# An antibody Fv against a Saccharopolyspora glutaredoxin family protein

How does an antibody grip a surface that is both oily and charged? The site on this glutaredoxin family protein, from an unclassified Saccharopolyspora, mixes aromatic side chains with acidic and basic ones. A binder must cover the nonpolar parts without leaving nearby charges stranded.

The target sequence is: MSEQPGSGHAVTVLVREQCHLCDEAVAAVREICSELGARCTTEDVDADAEQRAEYGDRVPVILVDGAEHGFWKVEPARLRAALQR

The starting Fv is: VH: DVQLQESGPSLVKPSQTLSLTCSVTGDSIESDGWSWIRKFPGNRLEYMGYVFSDGRTRYNPSLKSRISITRDTSKNQYYLDLNSVTTEDTATYYCANSYEEYWGQGTLVTVSA VL: DIVLTQSPATLSVTPGNSVSLSCRASQSLRDMLHWYQQKSHESPRLLIKFVDFRDSGIPSRFSGSGSGTDFTLSINSVETEDFGMYFCQQLMSVPYTFGGGTKLEIK

The predicted pose of the binder on its target:
Amino acid sequence: MSEQPGSGHAVTVLVREQCHLCDEAVAAVREICSELGARCTTEDVDADAEQRAEYGDRVPVILVDGAEHGFWKVEPARLRAALQR
Amino acid sequence: DVQLQESGPSLVKPSQTLSLTCSVTGDSIESDGWSWIRKFPGNRLEYMGYVFSDGRTRYNPSLKSRISITRDTSKNQYYLDLNSVTTEDTATYYCANSYEEYWGQGTLVTVSA
Amino acid sequence: DIVLTQSPATLSVTPGNSVSLSCRASQSLRDMLHWYQQKSHESPRLLIKFVDFRDSGIPSRFSGSGSGTDFTLSINSVETEDFGMYFCQQLMSVPYTFGGGTKLEIK
């Protein structure tokens, strides 16, 4: 069994409708995830009351493997490092 | 490329409202979030609050009912209103973008009778 | 609010020597910590994002380390333009508080 780059990592971007920073973050995350072979999904923060309460003030929120990695903007070197661990 | 410049009065009397403007050039204020930070005598920095790219605001609880941050996207400006000031509000006020990557030059506001 | 305690309050150093500045948090920040420099009569300048990622244009003699509650800014071979105030800021929760600062001055 060989390890594959990014095969165990999933990135979720919590977003809101009509959110310019969300659109930029999703684009950056998708590019990096495609490069490294990680899964990328988006979720509407307002569709779940608990997510809205926890994260809504800080969208876009980037989760790596379910844990908060960052918010508002994607730092490419930092995200790459997280996905290559 | 992005520049921020604070403007407003340098002297405000106690109990009045301190009102400042931040003018942003080099990008649209709808493309980022924007904050106000102040530095007191003695070099203490205080994060006051922000307005996000979608217009939502979040304030430091210590300032809660006294602070309002608003914006005018047609002028590419955002504003600080701080009500009921006292001499303890004397500080240099800065505007900044999200993550405080870009800062204005700062404007000293003195609150004195 | 999350309290950030910076030490020492003042650090005197001869140019060419190296220094370390401490920032300690009242609760875990994981890696949600930034460092700023403010020289006399200037606005603060972002140095380091998220503990150890230098902002664009920041000289490599600046580096950061730490995690959780204990963080360090290191300056190798201090230059005369490095004297001034240094602040840490947490980005874990609002208000995004700053530390009290460390003044770096010539010995």

Every structure and change in binding here comes from computer prediction, with nothing measured at the bench. Numbering runs sequentially along each chain. Binder residues are marked heavy or light, and unmarked residues belong to the target. Each round is compared with the reference, the best design so far.

## The CDR-H2 and CDR-L2 side chains

Round 1. What follows from changing heavy phenylalanine 52 to tyrosine?

Result: Predicted binding is essentially unchanged. The CDR-H2 ring still rests against Leu21, Val59 and Trp72, and its new hydroxyl can hydrogen bond to the Val59 backbone. That bond may only repay the cost of taking both partners out of water.

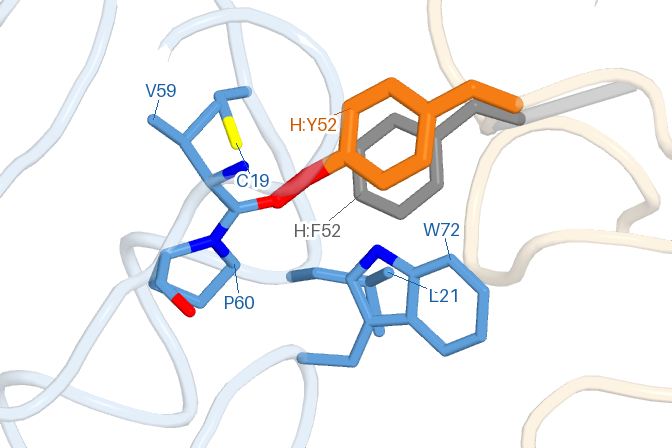
Heavy phenylalanine 52 to tyrosine near Leu21, Val59 and Trp72, with the old side chain gray, the new one orange and target residues blue. Throughout, dashed lines are the polar contacts of just the one model drawn; some don't hold up in repeat predictions, and the text doesn't count them.

Round 2. How about light phenylalanine 53 to leucine?

Result: Predicted binding is much weaker. The CDR-L2 phenylalanine lies against Ala77 and Arg78 on a target helix, while the variant yields no reliable pose. Leucine is also nonpolar, so the ring's breadth or flatness probably matters.

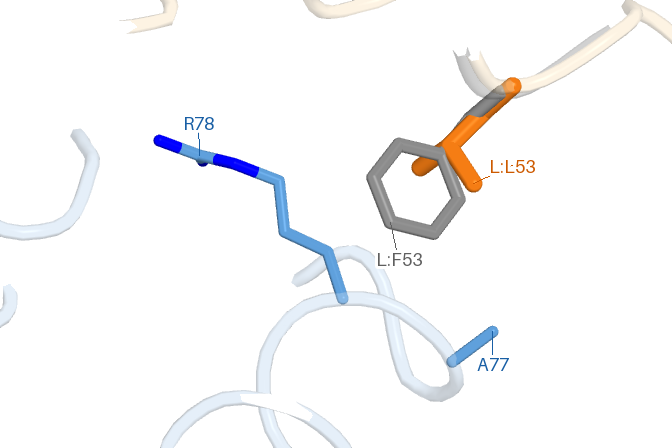
Light phenylalanine 53 to leucine near Ala77 and Arg78, overlaid on the reference pose.

Round 3. And nearby, light phenylalanine 50 to leucine?

Result: The replacement is computed to be highly unfavorable. The original ring contacts Glu75 and Arg78, and without it the Fv cannot be placed confidently. A flat face may suit these long, charged side chains better than a branched one.

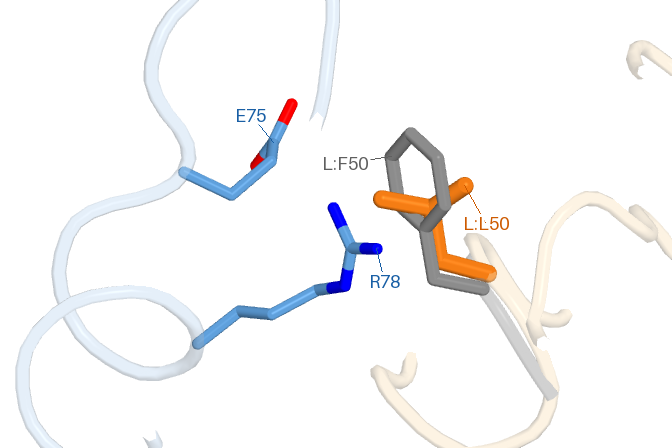
Light phenylalanine 50 to leucine near Glu75 and Arg78, overlaid on the reference pose.

Round 4. What if we change heavy aspartate 32 to threonine, heavy tyrosine 99 to serine and light phenylalanine 53 to serine?

Result: Predicted binding is far weaker, with no dependable pose. The replacements remove a salt bridge to Lys73, a CDR-H3 ring against Phe71 and Trp72, and the ring against the helix. We cannot apportion the blame.

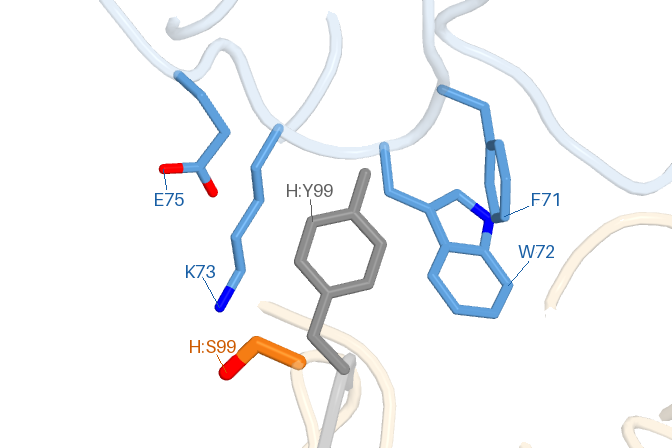
Heavy tyrosine 99 to serine near Phe71 and Trp72, overlaid on the reference pose.

Round 5. What does heavy tyrosine 50 to tryptophan do?

Result: The change is computed to be about neutral. Tryptophan keeps the contact with Trp72 but loses the hydrogen bond to the Asp57 backbone, while heavy Phe52 trades Leu21 for the target's Arg58. Gains and losses may cancel, and the starting design remains the reference.

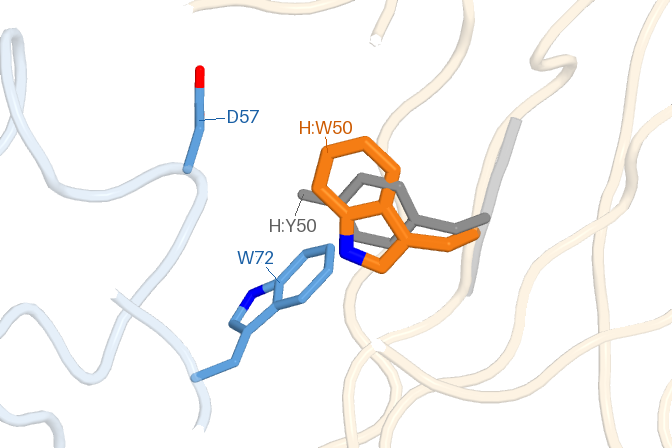
Heavy tyrosine 50 to tryptophan near Asp57 and Trp72.

## Around the strand from Glu68 to Phe71

Round 6. Suppose we change light methionine 32 to phenylalanine and light tyrosine 96 to phenylalanine?

Result: Predicted binding is stronger, and this pair becomes the reference. In CDR-L1, methionine reaches only Glu68, whereas the ring also covers His69, Gly70 and Phe71. In CDR-L3, light Phe96 keeps tyrosine's contacts with Phe71 and Trp72. Light Leu91 loses a backbone hydrogen bond to the target's Arg58. Wider coverage of the strand is a plausible cause, though neither replacement is tested alone.

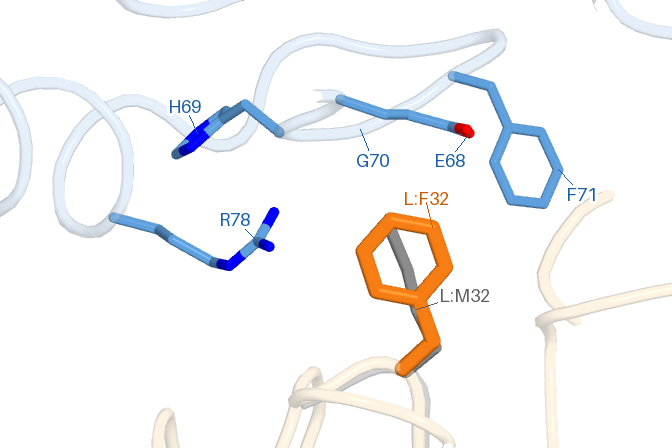
Light methionine 32 to phenylalanine near Glu68, His69, Gly70 and Phe71.

Round 7. Where do light arginine 30 to tyrosine and light phenylalanine 32 to isoleucine take us?

Result: The pair is computed to be very unfavorable. The arginine only grazes Glu68 in this reference, and tyrosine finds no lasting contact. Isoleucine retains Glu68 and Phe71 but loses His69 and Gly70. Other contacts rearrange: some hydrogen bonds form, but heavy Ser98 loses Lys73 and light Phe96 loses Phe71. Poorer coverage of the strand may contribute.

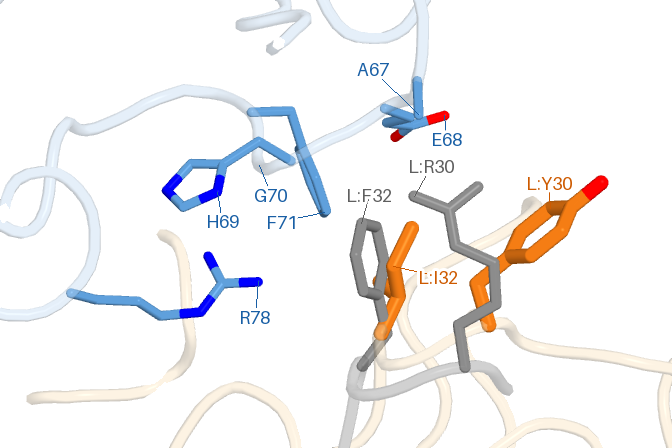
Light phenylalanine 32 to isoleucine and light arginine 30 to tyrosine near Glu68, His69, Gly70 and Phe71.

Round 8. How does heavy phenylalanine 52 to tyrosine fare in the current reference?

Result: Predicted binding stays about level. Tyrosine keeps Leu21 and Trp72 and adds both packing and a backbone hydrogen bond at Val59. More contacts do not automatically mean an advantage.

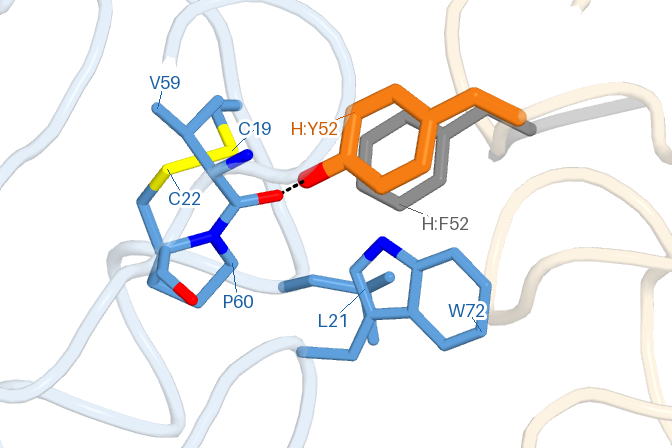
Heavy phenylalanine 52 to tyrosine near Leu21, Val59 and Trp72.

Round 9. What comes of heavy serine 31 to arginine, heavy arginine 58 to serine and light phenylalanine 96 to alanine?

Result: Predicted binding is much weaker, and the pose is uncertain. The original serine merely brushes His20 and Leu21. The other replacements remove a salt bridge to Asp57 and a ring against Phe71 and Trp72, either of which could be costly.

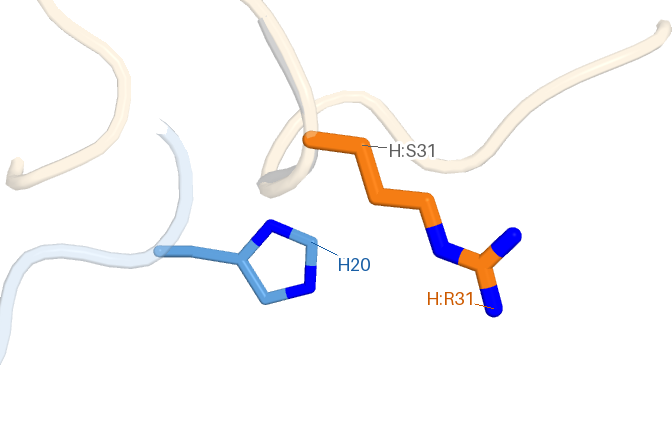
Heavy serine 31 to arginine near His20, overlaid on the reference pose.

Round 10. What about light arginine 30 to lysine, light phenylalanine 53 to glutamine and light leucine 91 to valine?

Result: Together they are computed to be highly unfavorable, leaving no trustworthy pose. Lysine preserves the charge near Glu68, while valine shortens a side chain that contacts Phe71. Losing the ring against Ala77 and Arg78 might be sufficient, given round 2.

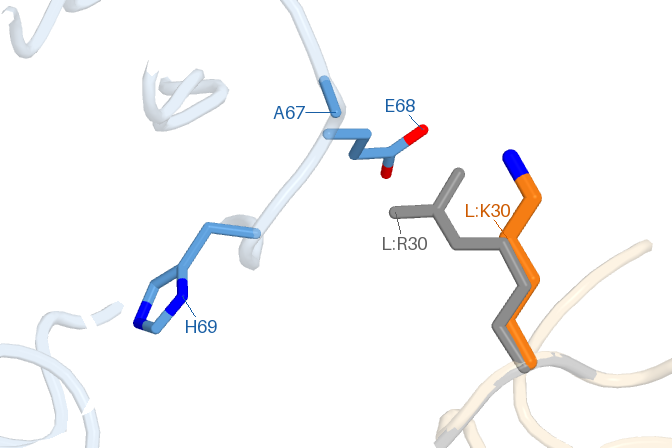
Light arginine 30 to lysine near Glu68 and His69, overlaid on the reference pose.

Round 11. What happens with heavy tyrosine 99 to arginine and light phenylalanine 53 to methionine?

Result: Predicted binding is weaker. Arginine keeps the Trp72 contact and the hydrogen bond to the Phe71 backbone, and adds a hydrogen bond to the Lys73 backbone and a salt bridge to Glu75. However, it stops packing against Phe71, and heavy Ser98 loses its bond to Lys73. Methionine contacts Glu75 and Arg78 but misses Ala77. The polar gains apparently fail to cover the losses.

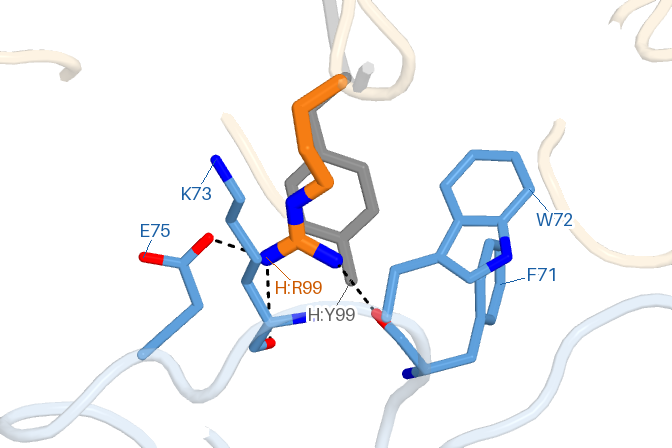
Heavy tyrosine 99 to arginine near Phe71, Trp72, Lys73 and Glu75.

## Trp72 and the surrounding rim

Round 12. What is the effect of heavy glycine 33 to valine?

Result: This replacement is computed to be favorable and joins the reference. The CDR-H1 glycine hardly reaches Leu21, whereas valine sits against Trp72, probably filling space beside the indole. The gain comes despite a lost salt bridge between heavy Glu101 and Lys73.

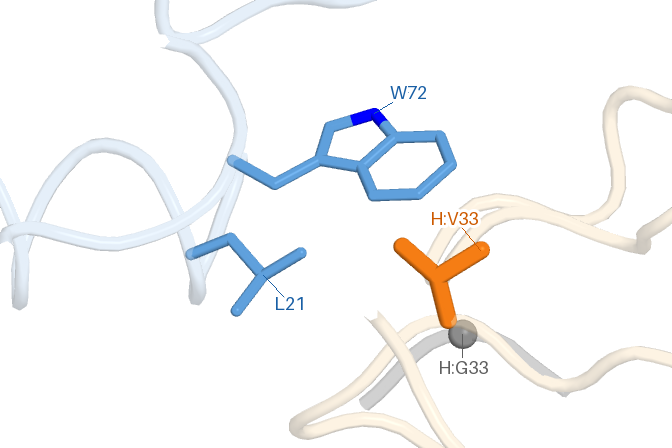
Heavy glycine 33 to valine near Leu21 and Trp72.

Round 13. Suppose heavy phenylalanine 52 to tyrosine comes with light arginine 30 to glutamate?

Result: Predicted binding hardly moves. Tyrosine gives up Cys19 and gains the hydrogen bond to Val59. The arginine bonds to the Glu68 backbone in this reference, while glutamate only skims that residue. Tolerance of a charge reversal suggests that light position 30 contributes little.

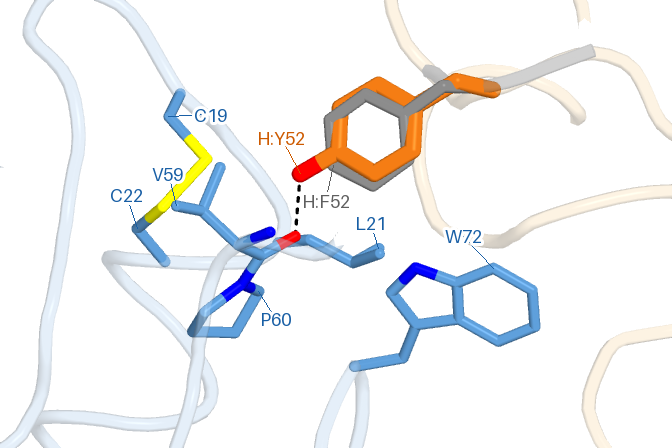
Heavy phenylalanine 52 to tyrosine near Cys19, Leu21, Val59 and Trp72.

Round 14. How does light phenylalanine 96 to serine turn out?

Result: Predicted binding is weaker. Serine makes no persistent contact where the ring meets Phe71 and Trp72, and light Phe32 loses Gly70. A small polar side chain likely leaves the target's aromatic pair poorly covered.

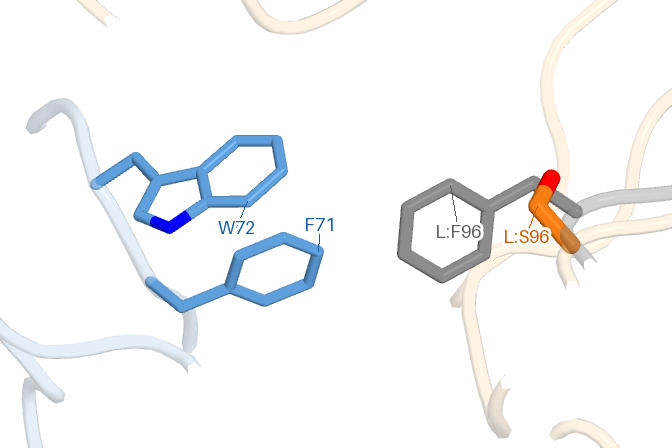
Light phenylalanine 96 to serine near Phe71 and Trp72.

Round 15. What do light arginine 30 to lysine, light lysine 49 to threonine and light leucine 91 to proline do?

Result: The set is computed to be unfavorable. The new lysine loses the bond to Glu68. At framework position 49, packing and a salt bridge with Glu75 give way to a hydrogen bond. Proline scarcely reaches Phe71, and light Phe32 loses His69. Any of these losses could contribute.

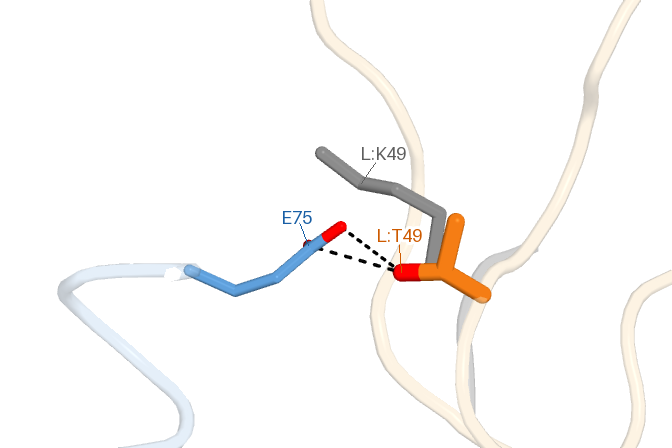
Light lysine 49 to threonine near Glu75.

Round 16. And heavy serine 31 to tyrosine?

Result: Predicted binding is much the same. Tyrosine turns a glancing contact with His20 into packing, while light Phe32 loses Gly70. Extra surface here appears to buy little.

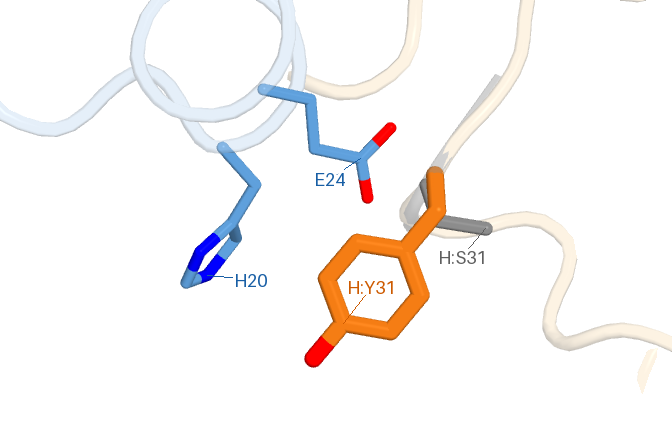
Heavy serine 31 to tyrosine near His20 and Glu24.

Round 17. What does heavy phenylalanine 52 to tyrosine do by itself, with heavy Val33 present?

Result: It is computed to be roughly neutral. The hydrogen bond to Val59 appears and the Cys19 contact goes, so the reference keeps phenylalanine.

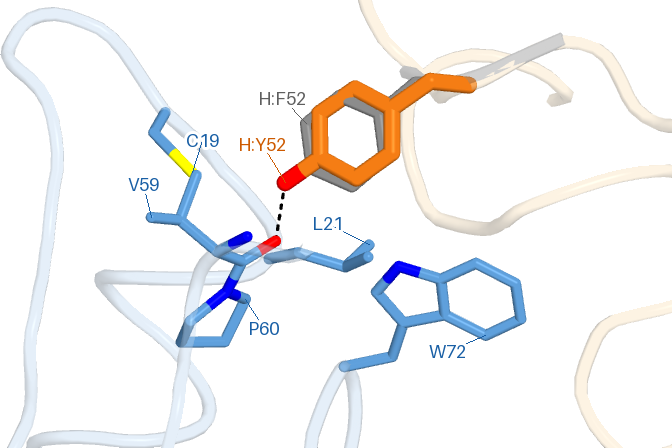
Heavy phenylalanine 52 to tyrosine near Cys19, Leu21, Val59 and Trp72.

Round 18. What if heavy phenylalanine 52 to tyrosine comes with heavy tyrosine 99 to leucine and light aspartate 52 to alanine?

Result: Predicted binding is stronger, and all three replacements are kept. Heavy Tyr52 holds Leu21 and bonds to the Val59 backbone but no longer packs against Cys19, Val59 or Trp72. Leucine still covers Phe71 and Trp72, without the backbone hydrogen bond. Light position 52 makes no stable contact before or after, and light Phe32 loses Gly70. These contacts do not explain the gain. Since heavy Tyr52 is neutral alone, the other replacements or the combination probably account for it.

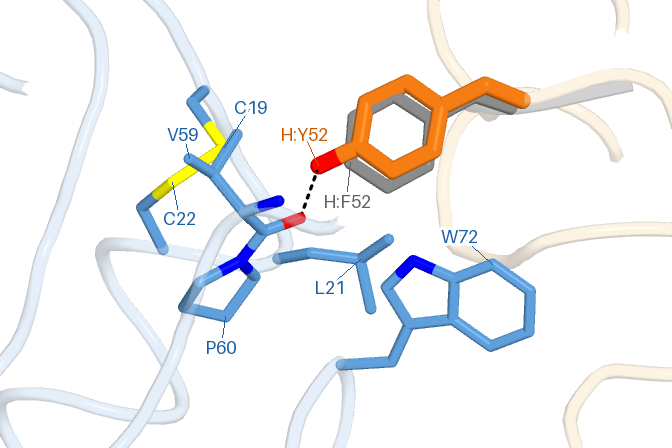
Heavy phenylalanine 52 to tyrosine near Leu21, Val59 and Trp72.

## The interface as a whole

The best design comes from round 18, with a confidently modelled interface and far stronger predicted binding than the start. It carries heavy Val33, Tyr52 and Leu99, and light Phe32, Ala52 and Phe96.

Its sequence is: VH: DVQLQESGPSLVKPSQTLSLTCSVTGDSIESDVWSWIRKFPGNRLEYMGYVYSDGRTRYNPSLKSRISITRDTSKNQYYLDLNSVTTEDTATYYCANSLEEYWGQGTLVTVSA VL: DIVLTQSPATLSVTPGNSVSLSCRASQSLRDFLHWYQQKSHESPRLLIKFVAFRDSGIPSRFSGSGSGTDFTLSINSVETEDFGMYFCQQLMSVPFTFGGGTKLEIK

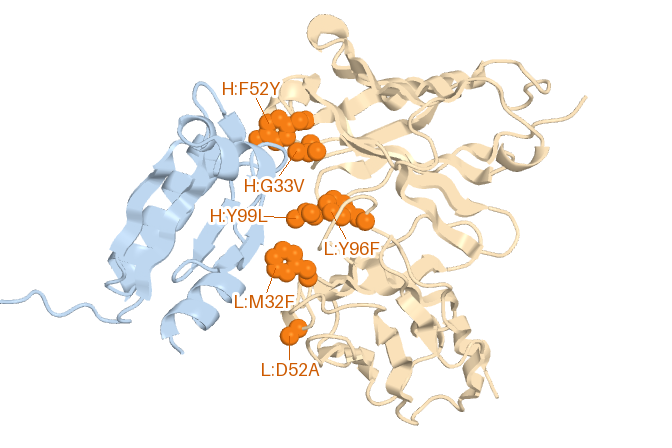
The final complex, with the target pale blue, the binder pale orange and side chains that differ from the start as orange spheres.

So what does this target want? The predictions favor nonpolar cover for Phe71 and Trp72: a ring at light 96, valine at heavy 33, and tyrosine or leucine at heavy 99. They favor phenylalanine at light 50 and 53 against Arg78 and its neighbors and, on evidence from paired replacements, at light 32 along the strand. Heavy 50 and 52 accept either aromatic tried at each, while heavy 31 and light 30 seem to offer little.

The best design also retains salt bridges from heavy Asp32 to Lys73, heavy Arg58 to Asp57, light Asp31 to Arg78 and light Lys49 to Glu75, though none is tested alone. The predictions argue against trading the light chain's contacting rings for smaller or aliphatic side chains, and against assuming that an added hydrogen bond or salt bridge will make up for lost packing.